Side-chain replacements in a minibinder against a GNAT family N-acetyltransferase

The binder covered a mostly helical surface on a GNAT family N-acetyltransferase from Gammaproteobacteria, where nonpolar side chains lay among charged ones. All structures and binding effects described here were predicted by computation, and none was measured.

Target sequence: MELSFTNQAPNVDEFMLLRAKIGWKNPESTMVKKSLDNSIFHVCVYVESQLVGYGRIVGDGAMYFYLQDIIIDPDYQSHGIGKAVMQKIELFLADNAVSGATIALLAAYGKEEFYAKFGYSSRTGRPLGLGMCKFVA

Starting binder, 66 residues: MSEEEKGREFFREAEEAAAEEGNEDLQDAIDFLRAEAKERGLSDAEAGRRLRRMLELQMPDWWKRR

Predicted structure:
Amino acid sequence: MELSFTNQAPNVDEFMLLRAKIGWKNPESTMVKKSLDNSIFHVCVYVESQLVGYGRIVGDGAMYFYLQDIIIDPDYQSHGIGKAVMQKIELFLADNAVSGATIALLAAYGKEEFYAKFGYSSRTGRPLGLGMCKFVA
Amino acid sequence: MSEEEKGREFFREAEEAAAEEGNEDLQDAIDFLRAEAKERGLSDAEAGRRLRRMLELQMPDWWKRR
């Protein structure tokens, strides 16, 4: 199986399809398009013409880098795609996130150790507070 | 020492550390960067600098011990 990588943003349709395959609801395609257009980094993984892995960074490209949509097609698990996506992301961060920047993510349930391998730490409430989020309905 | 030699030496040191410690995550980062350097045509100096920065970000506890 040969993987092909690109930093070009995925098409809206293939991105939405990948999200749907892991059970995620998609907003309207215009919101998805805007979101992809405002991302500062993309990693897409293809097997032939099929998008099978993805990850992106949103943020200001200077002080704040937020990782989102680290997604691997369920039919392509156990092929090292998640590690490959993260390594591409980490190389981008090594080139672009200088001292003083904050890099953050909210891990999917059960994925904390996966991200810990790349230097991410859970915030435990001491000395820094817990992560916080809300979902807009 | 030239910047190219510094880059090559850093890879050698990192690889030796990975083997000595049995550190699969360190070896994975080294293997990734070696492949990227080949694909992008990076010089040894460029590759060494990037590997150093990646290890500083990915493995801060390991880096503090060095």

The binder's second helix lay against target Lys83, Gln87, Lys88 and Leu91, while its third reached from target Gln87 to Asp95 and across to Phe118 and Gly119. Each trial was made on the best design so far, called the template, and compared with it.

In trial 1, the binder bearing L57I was predicted to underperform the template. Leu57, in the third helix, had rested against target Leu93 and Ala94, whereas isoleucine reached only Ala94. Branching closer to the backbone probably suited this spot less well, and leucine stayed.

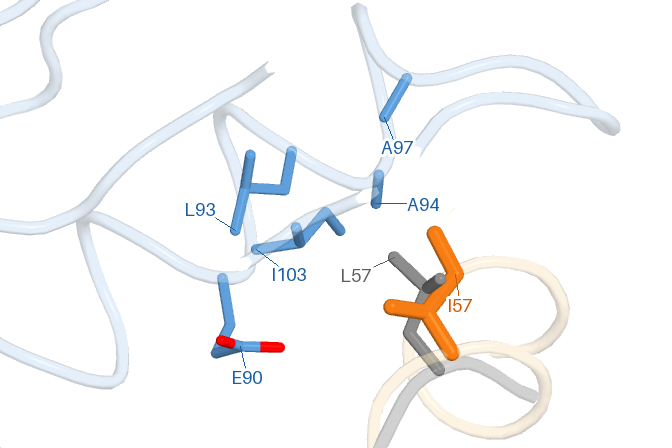
L57I near target Leu93 and Ala94, with the old side chain gray, the new one orange and target residues blue. In every panel, a dashed line is a polar contact in that particular model; only those that persist from model to model count as bonds in the text.

Trial 2 introduced E16Q, which roughly matched the template in predicted binding. Neither side chain at this first-helix position made a lasting contact with the target, and the replacement was not kept.

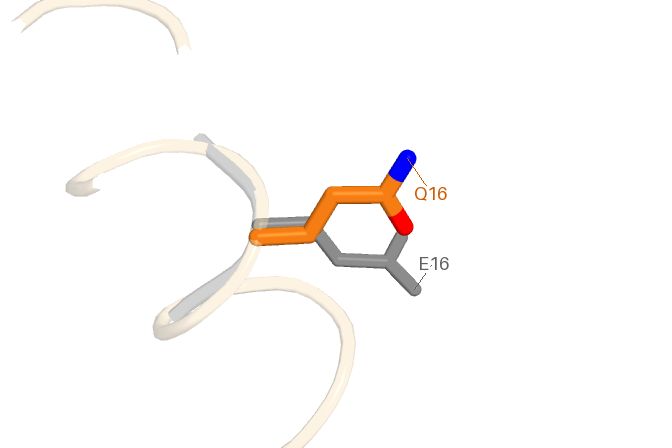
E16Q, with no target residue close enough to be drawn.

With R50P/L57F, in trial 3, the binder was expected to bind far less tightly. Binder Arg50 had touched target Leu91 and formed a salt bridge with Asp95, but the variant could not be placed reliably on the target. Proline may have disrupted the third helix, or phenylalanine may have been too bulky; this trial did not separate them.

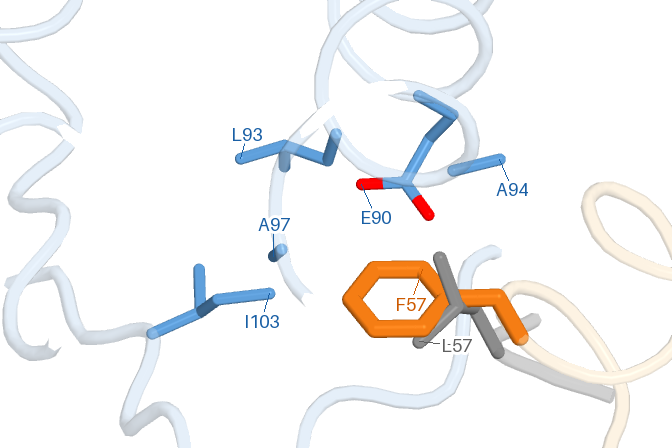
L57F near target Glu90, Leu93 and Ala94.

In trial 4, the computed effect of F32S on binding was highly detrimental. Phe32, in the second helix, had nestled against target Gln87, Lys88 and Leu91, and serine gave no dependable model of the complex. A small polar side chain presumably could not cover the same nonpolar surface.

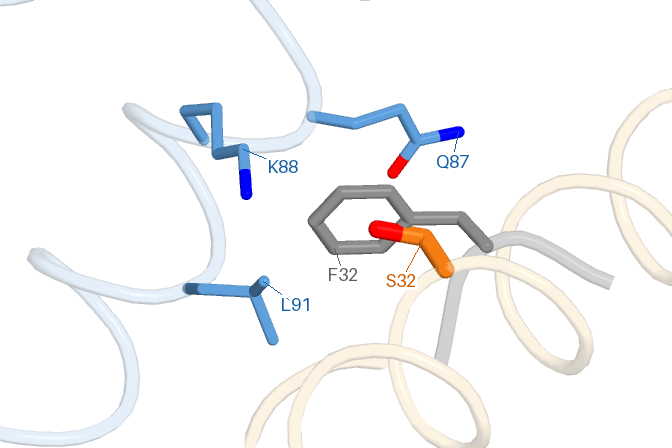
F32S beside target Gln87, Lys88 and Leu91.

Following F32Y, in trial 5, the binder was predicted to bind much more weakly. Although the ring remained, the binding arrangement became uncertain. The site on target Gln87, Lys88 and Leu91 may have offered neither room nor a partner for the added hydroxyl.

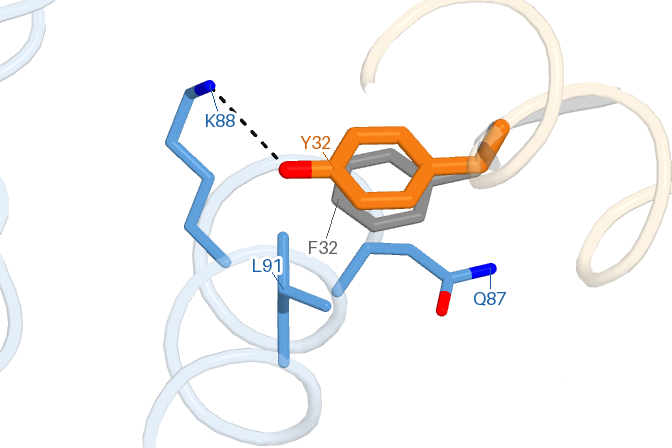
F32Y beside target Gln87, Lys88 and Leu91.

In trial 6, the binder bearing D28Q fell far below the template in predicted binding. Asp28, in the second helix, had formed a salt bridge with target Lys83, which neutral glutamine could not reproduce. Losing that charge was a plausible cause, though the modelled complex was too uncertain to confirm it.

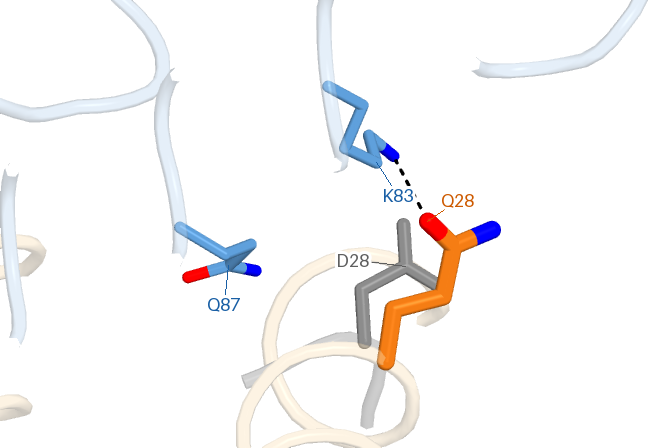
D28Q near target Lys83 and Gln87.

Trial 7 introduced L33M/Q58M, which outperformed the template in predicted binding. Binder position 33 only grazed target Leu91, before and after. In the third helix, Met58 gave up the glutamine's hydrogen bond to target Gln87 but still lay against Glu90 and Phe118 and kept a backbone hydrogen bond with Gly119. Methionine may have suited the aromatic ring better, although neither replacement was tested alone. Both were carried forward.

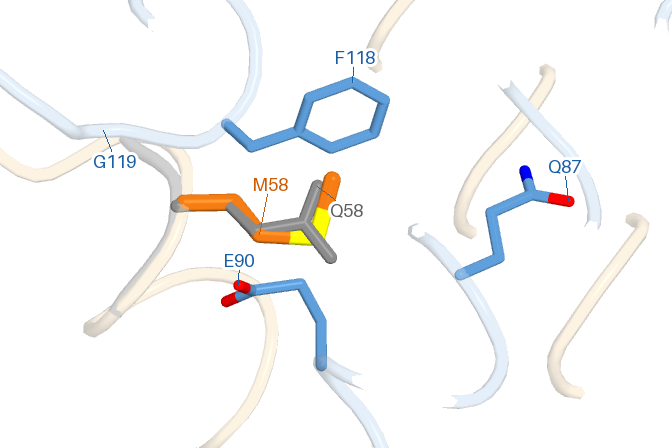
Q58M among target Gln87, Glu90, Phe118 and Gly119.

With R53F, in trial 8, much weaker binding was expected. Arg53, in the third helix, had leaned on target Ala94 and hydrogen-bonded to the backbone of Ala97. A phenyl ring could not donate that bond, which may explain why no convincing complex emerged.

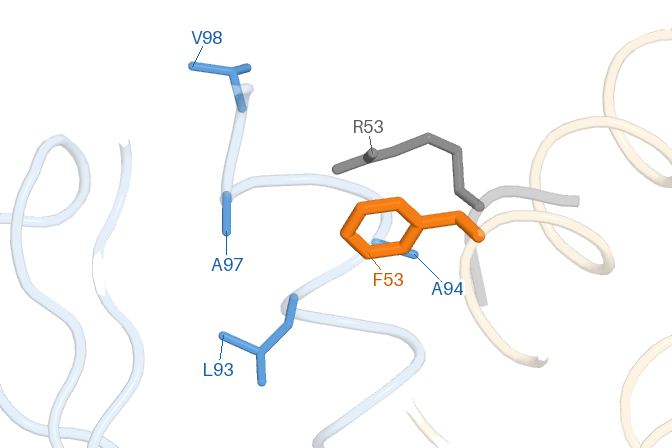
R53F near target Ala94, Ala97 and Val98.

In trial 9, L57F alone had a strongly detrimental effect on predicted binding. The leucine's fit against target Leu93 and Ala94 gave way to an unreliable placement of the binder, even without Pro50. Together with the isoleucine result, this suggested that shape mattered here as well as hydrophobicity.

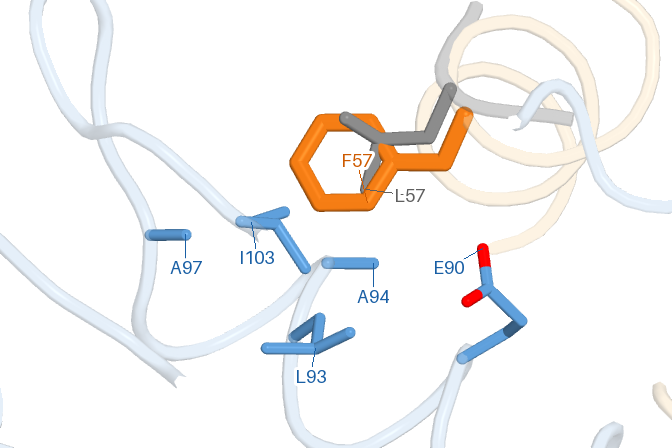
L57F near target Leu93, Ala94 and Ile103.

Following F32W, in trial 10, modelled binding was far weaker. The larger ring yielded no trustworthy arrangement against target Gln87, Lys88 and Leu91. As serine and tyrosine had also fared badly, the site appeared to need both the size and the nonpolar character of phenylalanine.

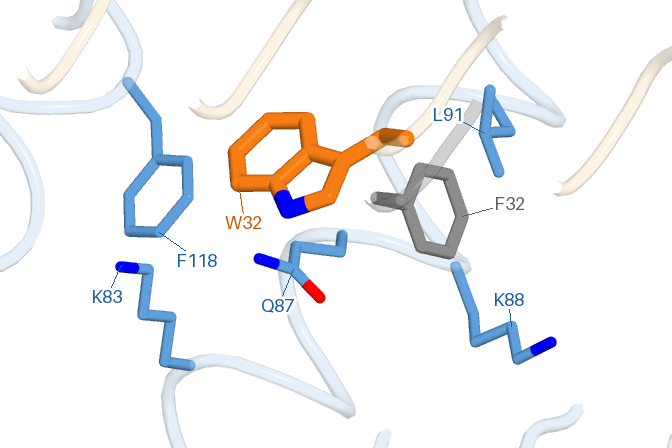
F32W near target Gln87, Lys88, Leu91 and Phe118.

In trial 11, the binder bearing D28E/M33F was predicted to underperform the template by a wide margin. Binder Asp28 had paired with target Lys83, and binder Met33 had just brushed target Leu91. The variant's position on the target was uncertain, so the contacts could not show whether the longer acid or the bulkier ring was responsible.

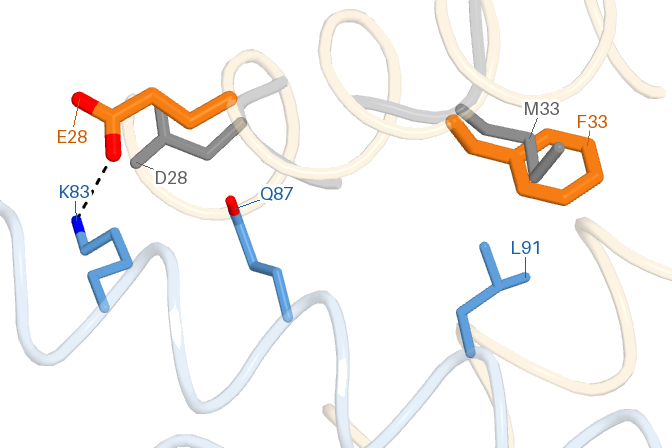
D28E/M33F near target Lys83, Gln87 and Leu91.

Trial 12 introduced R50L, which surpassed the template in predicted binding. Leucine lost the arginine's salt bridge to target Asp95 but lay against both Leu91 and Asp95, and binder Arg49 took over the bridge. Binder Met33 also settled onto target Leu91, and binder Met54 onto target Glu90. The interface thus seemed to gain packing while still pairing the target's charge. Leu50 entered the template.

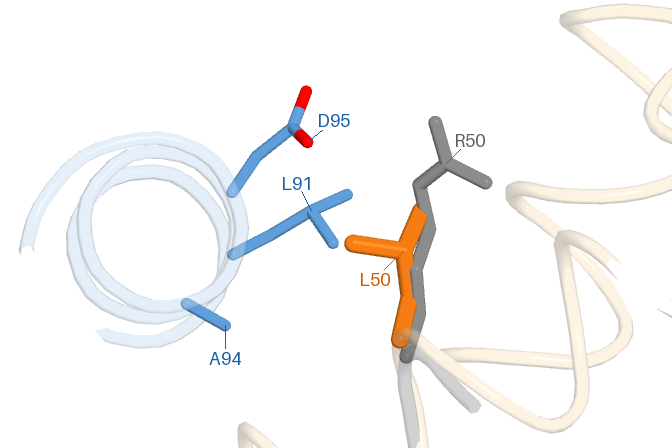
R50L beside target Leu91, Ala94 and Asp95.

With M58L, in trial 13, the binder was expected to bind less tightly. Leucine still touched target Glu90 but no longer reached Phe118, and binder Met54 lost its contact with target Glu90. The longer, unbranched methionine probably spanned this site better and was retained.

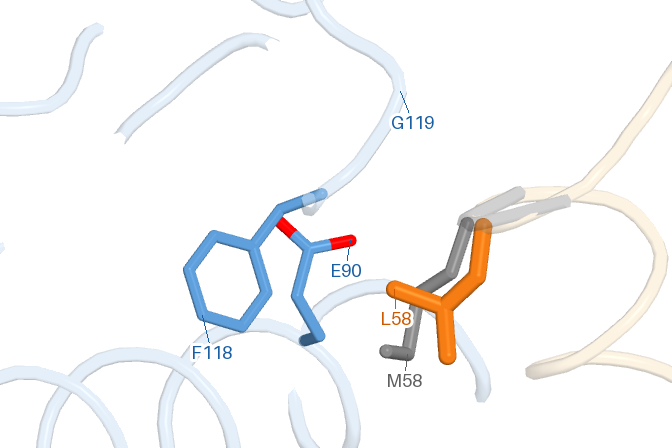
M58L near target Glu90, Phe118 and Gly119.

In trial 14, the computed effect of E36P/R49K was severely detrimental. Pro36, in the second helix, kept contact with target Leu91 but lost the glutamate's packing and salt bridge with Lys88. Binder Lys49 did not maintain the bridge to target Asp95, and binder Leu50 also lost touch with that residue. New contacts, from binder Arg40 to target Asp95 and binder Pro60 to target Gly119, evidently did not compensate. Proline may also have strained the helix, but neither replacement was isolated.

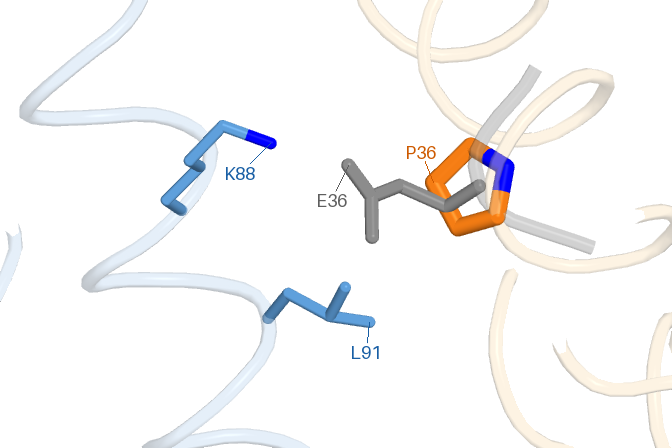
E36P beside target Lys88 and Leu91.

Following A29T, in trial 15, the binder was predicted to bind more strongly. Ala29, in the second helix, had made no consistent target contact, and threonine only skimmed target Gln87, so the contacts did little to explain the gain. Thr29 was carried forward.

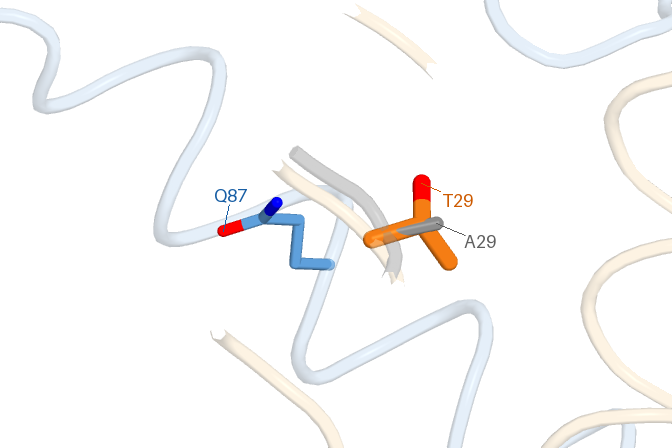
A29T near target Gln87.

In trial 16, the binder bearing D28E/M58E fell far short of the template in predicted binding. Glu28 preserved the salt bridge with target Lys83. Glu58 kept the contacts with target Glu90, Phe118 and Gly119 but brought a negative charge close to Glu90. Repulsion was a plausible cause, although D28E, present in two poor variants and never tested alone, could have contributed.

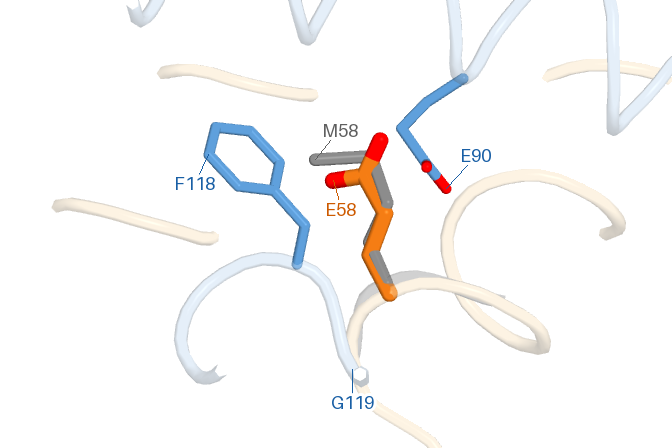
M58E near target Glu90, Phe118 and Gly119.

Trial 17 introduced E4A, which was about level with the template in predicted binding. This first-helix position had no persistent target contact with either side chain, and the template was unchanged.

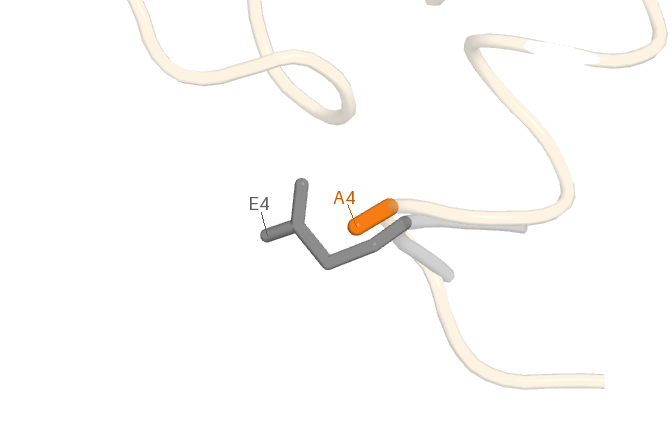
E4A, with no target residue close enough to be drawn.

The best design carried A29T/L33M/R50L/Q58M. It was predicted to bind far better than the starting binder, and its interface was modelled with confidence.

Final sequence: MSEEEKGREFFREAEEAAAEEGNEDLQDTIDFMRAEAKERGLSDAEAGRLLRRMLELMMPDWWKRR

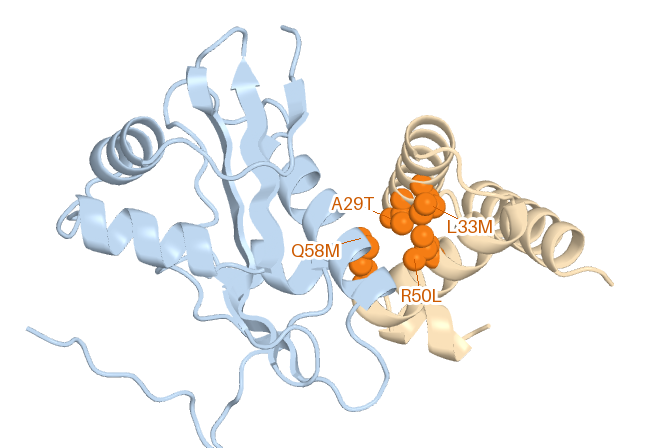
The final complex, with the target pale blue, the binder pale orange and the side chains that differ from the start as orange spheres.

Overall, the predictions favored a closely fitted nonpolar center. Binder Phe32, Met33, Leu50 and Met54 gathered around target Leu91, and binder Leu57 covered target Leu93 and Ala94. Binder position 58 did best with a long, uncharged methionine reaching target Phe118, and threonine was preferred to alanine at position 29 for unclear reasons. Around this center, the favored design paired binder Asp28 and Glu36 with target Lys83 and Lys88, binder Arg49 with target Asp95, and binder Arg53 with the backbone of target Ala94 and Ala97.

The predictions argued against smaller, larger or more polar substitutes for binder Phe32, isoleucine or phenylalanine at 57, leucine at 58, phenylalanine at 53 and a neutral amide at 28. Paired replacements also cast doubt on proline in the contacting helices and on an acid beside target Glu90. The replacements tried in the first helix, away from the interface, made little difference.